Client: The target is a plasmid stabilization system protein from the Patescibacteria group.

Target sequence: MVLSYEVRLTSKCQKNIKKLSRVDLERCLAKIKVLESFSPKTTNVKKLQGIDSKVYRLRIGNIRVIFEVDSTTKIVWILEMGYRGGVYDDL

Starting minibinder sequence: QERTISLDDFFEELAKNFDEERFREALRELLGYSDEEADSMIRRIKESGRDPERVKELAAELVRRAREKGASEDNIFRLIFLFIMAVLSQ

This is the structural model for those sequences.
């Protein structure tokens, strides 16, 4: 049985969403919804090195999504979302 | 002041202004639906009353058809988003 996570968007993420094209936003939101079933085996994610928290990067073509998994509260926090080559490229 | 929002609530907000024609276009372009097939799918979505099991069955049908048509993974995810919007706009 897979326990469901609640996916939540931070204020920063909500602002960044407005920078995506309509088509990119549509496919990204569908892929982010899949994080409701997050597990360590989730594909296309990478745990960020050097961080003690459970912070991950999901790649969707040229879009990067930074999220944090809180397995205690069962919340996935979408922290940032944006095109590659922006200020978030170094994550 | 800025607040966090659940993805489900964010989807509901998006659905308030969702144009059903966007979903019909995807059915035609990605799945090759006729107008009659698209009308039938929209009617079945309405009749589902957002029942989770019925909605899940409809989504599975669309994904199967998209895979048969060789749709890209990105296009399948886009179709899933548009389907969710069509459901929530009912």
């Amino acid at each position: 049985m897979v326990l469901s996570y609640e996916v939540r968007l931070t204020s920063k993420c909500q602002k960044n969403i407005k920078k995506l094209s309509r088509v990119d936003l549509e496919r990204c939101l569908a892929k982010i919804k899949v994080l409701e079933s997050f597990s360590p085996k989730t594909t296309n994610v990478k745990k960020l090195q050097g961080i003690d928290s459970k912070v991950y990067r999901l790649r969707i073509g040229n879009i990067r999504v930074i999220f944090e998994v809180d397995s205690t509260t069962k919340i996935v926090w979408i922290l940032e979302m944006g095109y590659r080559g922006g200020v978030y490229d170094d994550l | 002041q800025e607040r966090t929002i659940s993805l489900d609530d964010f989807f509901e907000e998006l659905a308030k202004n969702f144009d059903e024609e966007r979903f019909r276009e995807a059915l035609r372009e990605l799945l090759g639906y006729s107008d009659e097939e698209a009308d039938s799918m929209i009617r079945r979505i309405k009749e589902s009353g957002r029942d989770p099991e019925r909605v899940k069955e409809l989504a599975a049908e669309l994904v199967r058809r998209a895979r048969e048509k060789g749709a890209s993974e990105d296009n399948i995810f886009r179709l899933i988003f548009l389907f969710i919007m069509a459901v929530l706009s009912q």

Consultant: All structures and binding effects discussed here are predicted by computation, not measured at the bench.

Client: What does changing the binder's phenylalanine 11 to serine do?

Consultant: Predicted affinity falls. In helix 1, Phe11 rests against the target's Leu29 and Lys33, whereas serine makes no lasting contact. A small polar group probably cannot cover the leucine and the lysine's hydrocarbon stem as the ring does. The starting design remains the parent sequence.

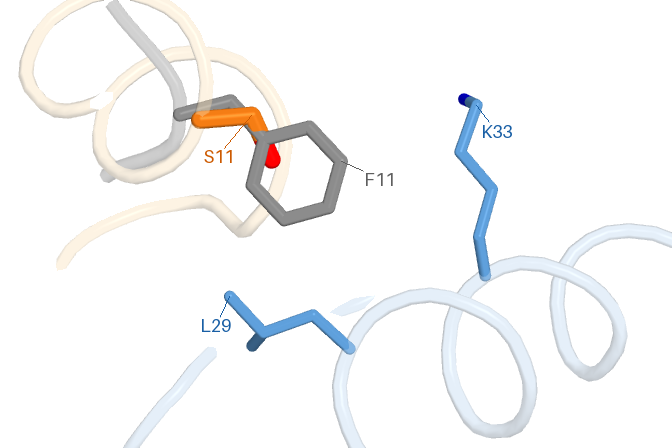
Phenylalanine 11 to serine, with the old side chain gray, the new one orange, and target Leu29 and Lys33 blue. Here and below, any dashes link polar atoms that lie close in one sampled model; only those that persist from model to model count as bonds in the text.

Client: And the binder's arginine 22 to histidine?

Consultant: This mutant is predicted to bind better and becomes the parent sequence. The arginine, in helix 2, forms a salt bridge with target Glu26 but sits close to the target's own Arg22. Histidine hydrogen-bonds to both and still lies against target Arg22. Being mostly neutral, it likely relieves repulsion while keeping polar contacts.

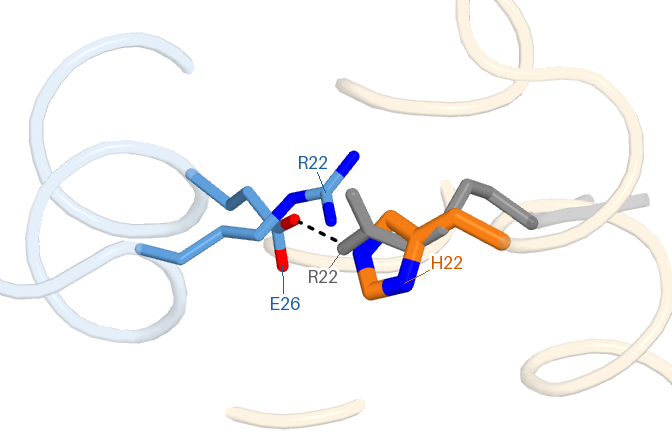
Binder arginine 22 to histidine, beside target Arg22 and Glu26.

Client: How about arginine 3 to proline?

Consultant: It is predicted to be tolerated, with no clear change, so the parent sequence keeps Arg3. This loop position trades backbone hydrogen bonding with target Ser11 for a bond to target Gln14. Both residues engage through the main chain, which may explain why the side chain matters little.

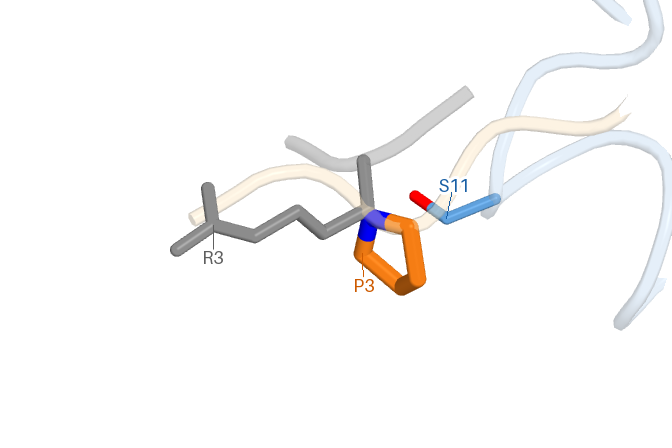
Arginine 3 to proline, near target Ser11.

Client: What about threonine 4 to aspartate, serine 6 to lysine and phenylalanine 81 to asparagine together?

Consultant: Predicted affinity falls sharply. In the binder's loop, Asp4 turns a hydrogen bond to target Arg8 into a salt bridge, but Lys6 puts a positive charge beside that arginine, which serine only grazes. In helix 5, Asn81 gives up the ring's packing against target Leu25, Glu26 and Leu29. Repulsion and lost nonpolar contact could both contribute, and none of the substitutions is kept.

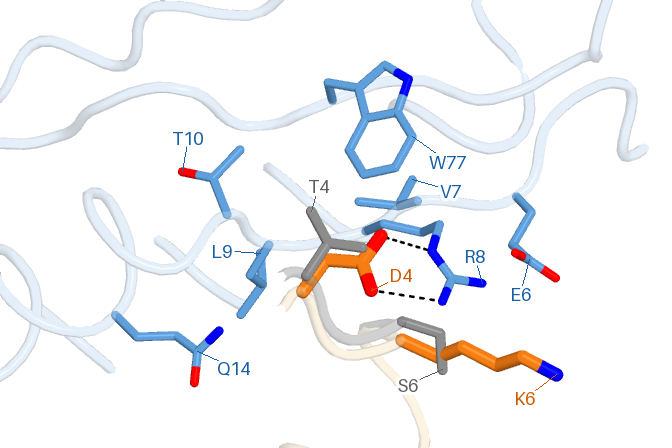
Threonine 4 to aspartate and serine 6 to lysine, with target residues including Glu6, Arg8 and Trp77.

Client: What happens with leucine 7 to arginine, aspartate 8 to glutamate and leucine 82 to isoleucine?

Consultant: The mutant is expected to be a much weaker binder. It cannot be placed reliably on the target, so its contacts are unknown. In the parent sequence, Leu7 nestles against target Val7, Ile32 and Lys33, Asp8 pairs with that lysine, and Leu82 touches target Glu26. Putting a charge into the leucine's largely nonpolar site is a plausible cause, though it is not isolated.

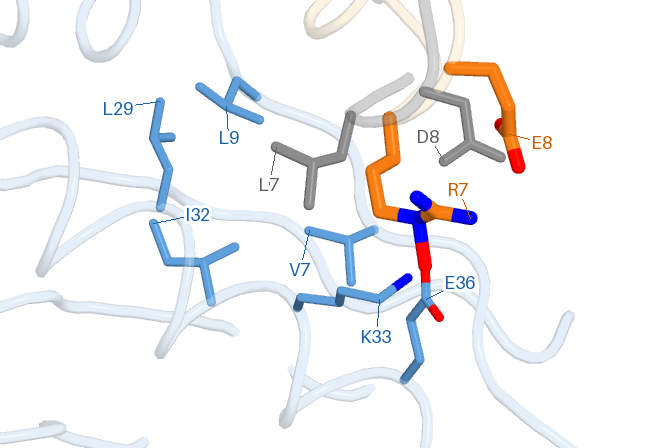
Leucine 7 to arginine and aspartate 8 to glutamate, with target residues including Val7, Ile32 and Lys33.

Client: And phenylalanine 81 to isoleucine?

Consultant: Predicted affinity is about level, and Phe81 stays. The ring contacts target Leu25, Glu26 and Leu29, while isoleucine contacts Leu29 and Ala30. A branched hydrocarbon apparently covers enough of this target helix in the present background.

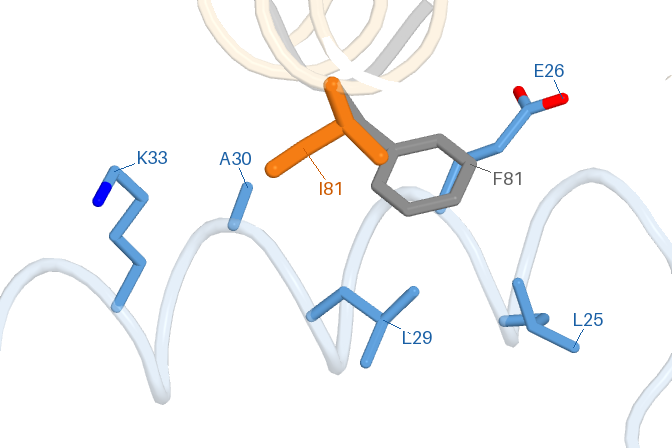
Phenylalanine 81 to isoleucine, with target residues including Leu25, Glu26, Leu29 and Ala30.

Client: What does asparagine 75 to aspartate do?

Consultant: Predicted affinity rises, and Asp75 joins His22 in the parent sequence. Asn75, in helix 5, has no persistent partner, but aspartate forms a salt bridge with target Arg27. The two side chains are nearly the same shape, so the added negative charge is the likely reason.

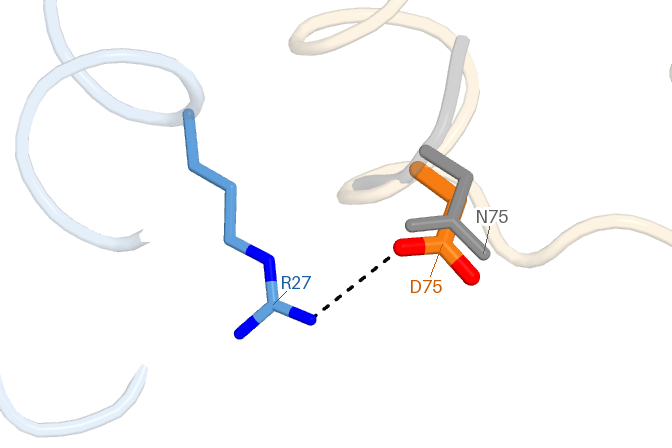
Asparagine 75 to aspartate, beside target Arg27.

Client: How do phenylalanine 10 to methionine, aspartate 19 to asparagine and phenylalanine 77 to tyrosine fare?

Consultant: Together they are predicted to be damaging and are dropped. Met10, in helix 1, retains contact with target Leu9 and Ile17 but loses Leu29. Neutralizing the binder's loop residue Asp19 removes a salt bridge to target Arg22. Tyr77 meets target Ala30, Lys31 and Val34 just as phenylalanine does, so the visible losses point to the other two substitutions without proving their role.

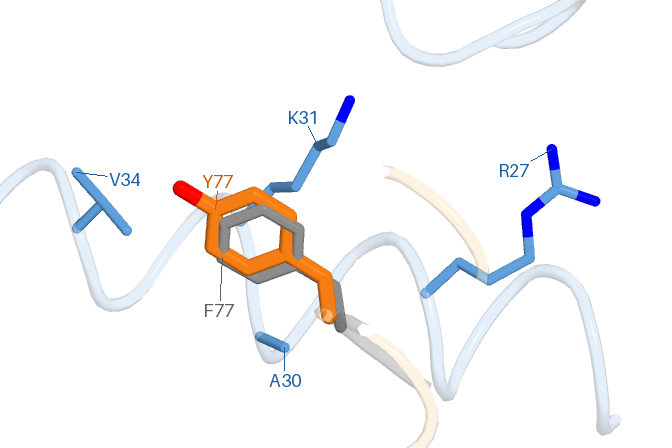
Phenylalanine 77 to tyrosine, with target Arg27, Ala30, Lys31 and Val34.

Client: What about arginine 78 to tyrosine?

Consultant: This mutant is predicted to bind worse, leaving the parent sequence unchanged. Arg78, in helix 5, lies along target Val23, Glu26 and Arg27 and forms a salt bridge with the glutamate. Tyrosine loses that bridge and the valine contact, and binder Asp19 and His22 let go of target Arg22. The lost polar contacts probably account for the drop.

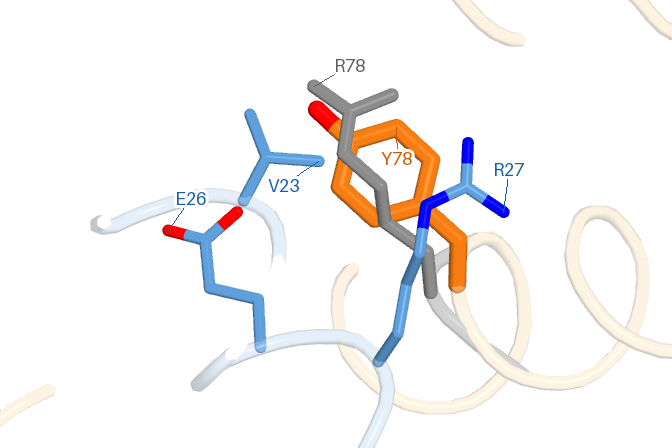
Arginine 78 to tyrosine, with target Val23, Glu26 and Arg27.

Client: And phenylalanine 81 to isoleucine, now with Asp75 present?

Consultant: Here predicted affinity falls, so Phe81 stays. Isoleucine again touches target Leu29 and Ala30, in place of Glu26 and Leu29. Binder Asp8 loses its salt bridge to target Lys33, but that also happens in the earlier isoleucine mutant. The contacts do not clearly explain the different outcomes.

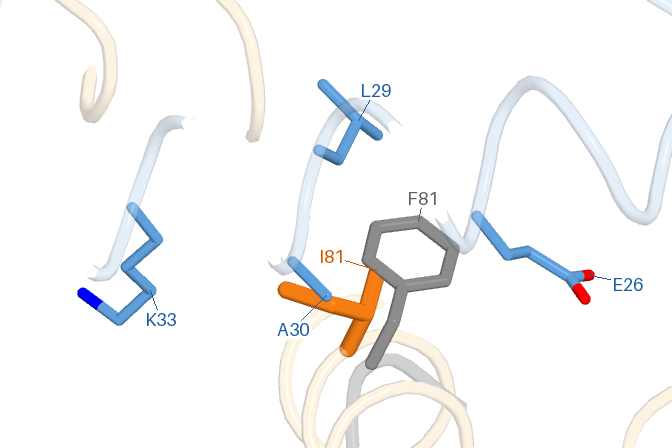
Phenylalanine 81 to isoleucine, with target Glu26, Leu29, Ala30 and Lys33.

Client: What if aspartate 8 to asparagine accompanies arginine 78 to tyrosine and phenylalanine 81 to isoleucine?

Consultant: That combination is predicted to be severely damaging and is set aside. Asn8, in helix 1, only brushes target Lys33, and Tyr78 cannot pair charges with target Glu26, so two salt bridges disappear. Ile81 shifts from target Glu26 to Ala30, and binder Phe77 loses target Lys31 and Val34. These losses may add up.

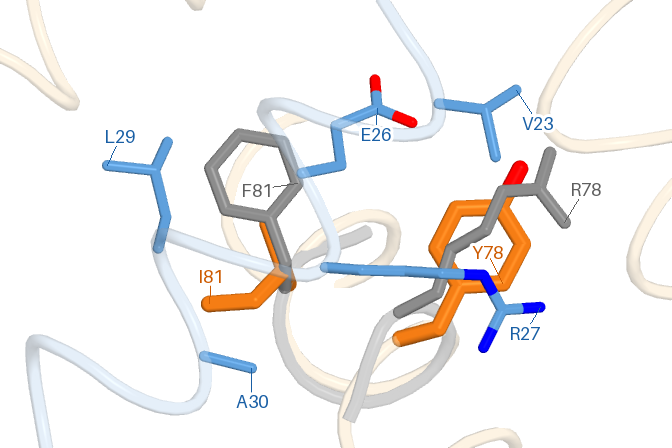
Arginine 78 to tyrosine and phenylalanine 81 to isoleucine, with target Val23, Glu26, Arg27, Leu29 and Ala30.

Client: And aspartate 8 to asparagine, leucine 14 to tyrosine and arginine 78 to tyrosine?

Consultant: This mutant is expected to be a stronger binder, and all three substitutions enter the parent sequence. Leu14, in helix 1, hardly reaches target Leu29, whereas Tyr14 lies against target Glu26 and hydrogen-bonds to it. Asn8 exchanges the salt bridge with target Lys33 for a hydrogen bond and removes a negative charge near target Glu36. Tyr78 keeps arginine's packing but not its salt bridge. Since Tyr78 alone is predicted to be damaging, Tyr14 may compensate by giving the target's Glu26 another partner, but its share is not isolated.

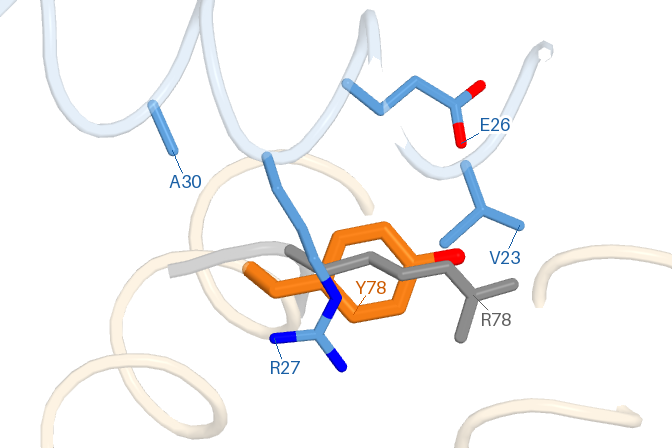
Arginine 78 to tyrosine, with target Val23, Glu26, Arg27 and Ala30.

Client: What comes of leucine 7 to isoleucine, phenylalanine 11 to leucine and phenylalanine 81 to glutamine?

Consultant: Predicted affinity falls steeply, and none is kept. Ile7 preserves the backbone hydrogen bond to target Val7 but loses target Leu9 and Ile32. Leu11 reaches target Leu29 but no longer Lys33. Gln81 bonds to the backbone of target Ala30, yet sets a polar amide against that same Leu29. The nonpolar patch seems sensitive to shape as well as greasiness.

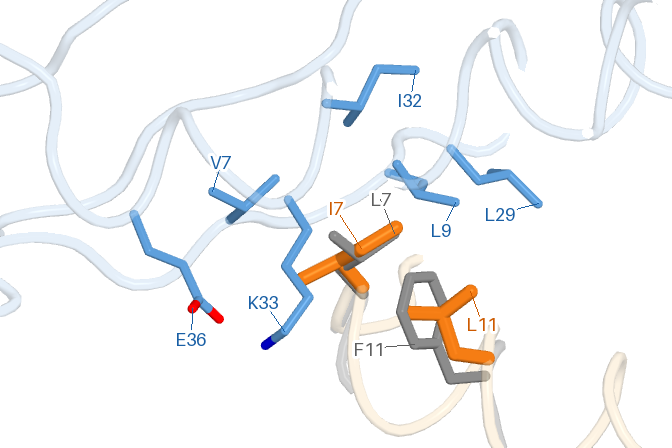
Leucine 7 to isoleucine and phenylalanine 11 to leucine, with target residues including Leu9, Leu29, Ile32 and Lys33.

Client: How about tyrosine 14 to glycine?

Consultant: The mutant is predicted to bind far worse, so Tyr14 stays. Glycine loses both the packing and the hydrogen bond with target Glu26, and binder Asp19 and His22 also shed contacts with target Arg22. The tyrosine appears to support this whole polar cluster, and glycine may loosen helix 1 too.

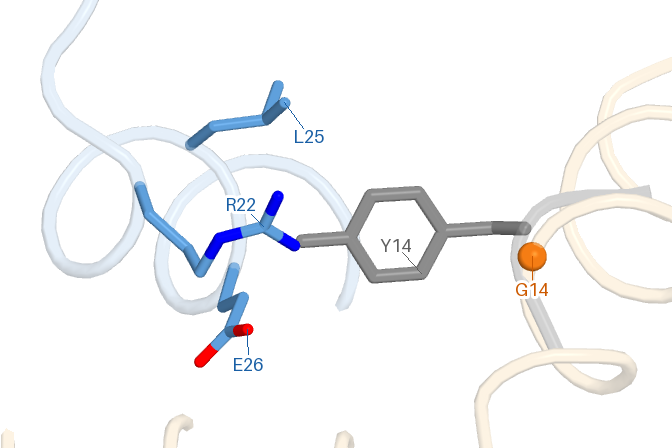
Tyrosine 14 to glycine, with target Arg22, Leu25 and Glu26.

Client: What about serine 6 to isoleucine, histidine 22 to glutamine and tyrosine 78 to glutamate?

Consultant: A much weaker binder is expected, and the parent sequence stands. No trustworthy bound arrangement emerges, so only the old contacts offer clues. Ser6 scarcely meets the target, His22 bonds to target Arg22 and Glu26, and Tyr78 covers target Val23, Glu26 and Arg27. Glu78 might repel the target's glutamate, but that is conjecture.

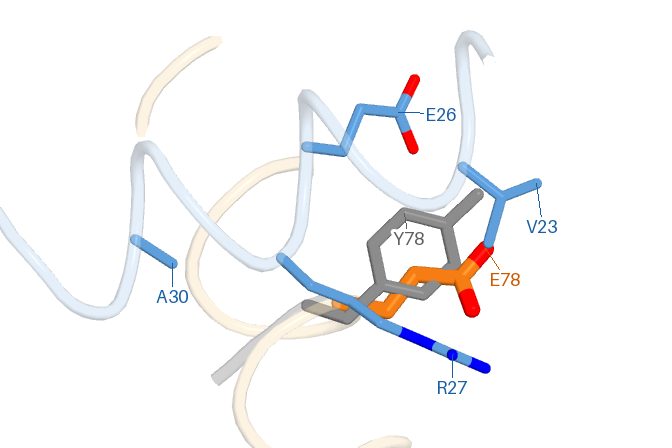
Tyrosine 78 to glutamate, with target Val23, Glu26, Arg27 and Ala30.

Client: And aspartate 75 to threonine?

Consultant: It is predicted to be highly damaging, so Asp75 is retained. Threonine only skims target Arg27, with no salt bridge, and binder Asp19 also loses its bridge to target Arg22. Both neutral residues, asparagine and threonine, trail aspartate here, which suggests that charge is what counts.

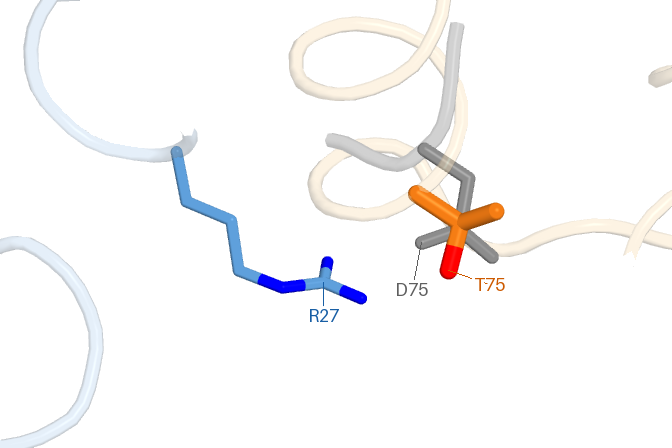
Aspartate 75 to threonine, beside target Arg27.

Client: What does phenylalanine 81 to tyrosine do?

Consultant: Predicted affinity falls a long way, and Phe81 remains. Both rings contact target Glu26, Leu29 and Ala30, so local packing does not explain it. However, binder Tyr14 loses its hydrogen bond to target Glu26, and binder Asp19 its bridge to target Arg22. The extra hydroxyl may disturb that network or be costly to bury.

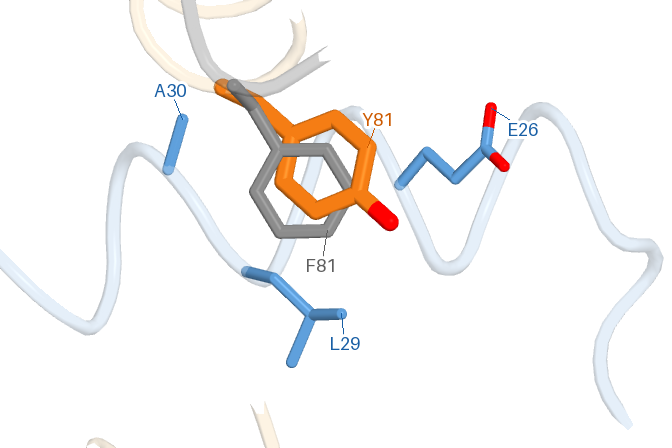
Phenylalanine 81 to tyrosine, with target Glu26, Leu29 and Ala30.

Client: And arginine 3 to proline, tyrosine 14 to arginine and phenylalanine 77 to histidine?

Consultant: This mutant is predicted to bind worse and is not adopted. Pro3 keeps the backbone bond to target Gln14. Arg14 forms a salt bridge with target Glu26 but lacks tyrosine's packing. His77 still touches target Lys31 and Val34 and adds a hydrogen bond to the lysine, while binder Asn8 loses its bond to target Lys33. The new polar contacts may not repay the loss of two more hydrophobic rings.

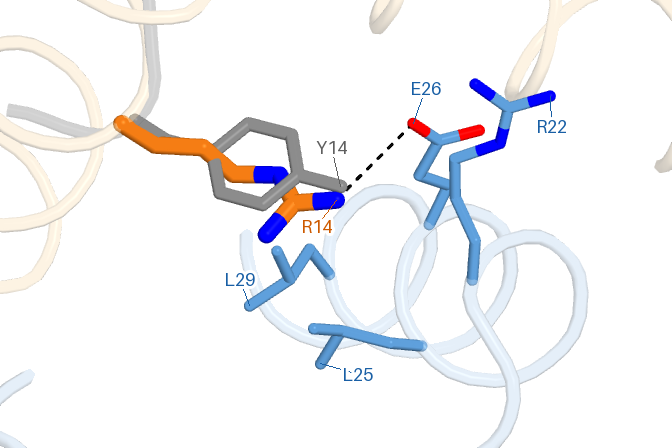
Tyrosine 14 to arginine, with target Arg22, Leu25, Glu26 and Leu29.

Client: Which design is best overall?

Consultant: The one combining aspartate 8 to asparagine, leucine 14 to tyrosine, arginine 22 to histidine, asparagine 75 to aspartate and arginine 78 to tyrosine. It is predicted to bind far better than the start, with a confidently modelled interface.

Final sequence: QERTISLNDFFEEYAKNFDEEHFREALRELLGYSDEEADSMIRRIKESGRDPERVKELAAELVRRAREKGASEDDIFYLIFLFIMAVLSQ

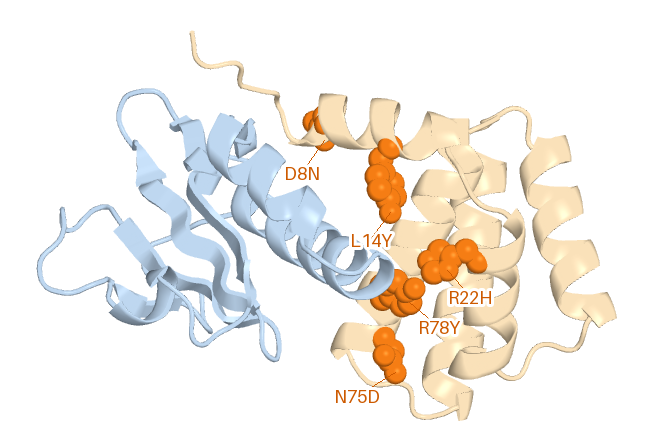
The final complex, with the target pale blue, the binder pale orange and the substituted side chains as orange spheres.

Client: So what does this target want from a binder?

Consultant: The predictions favor a nonpolar core bordered by matched polar groups. Binder Ile5 and Leu7 pair their backbones with target Leu9 and Val7. Binder Leu7, Phe10, Phe11, Phe77 and Phe81 cover the target surface around Leu9, Leu29, Ile32 and Val34, and appear to need bulky hydrophobic side chains.

Around target Arg22, Glu26 and Arg27, the favored binder residues are tyrosine at 14, histidine at 22, and aspartate at 75 and probably 19. Asn8 and Tyr78 are predicted to be advantageous only as a group with Tyr14.

The predictions argue against stripping the rings from binder positions 11 or 14, neutralizing 75, or adding polarity at 81, where even isoleucine is at best tolerated. Charge at 7 and an acid at 78 also look risky, though that evidence comes only from combined substitutions.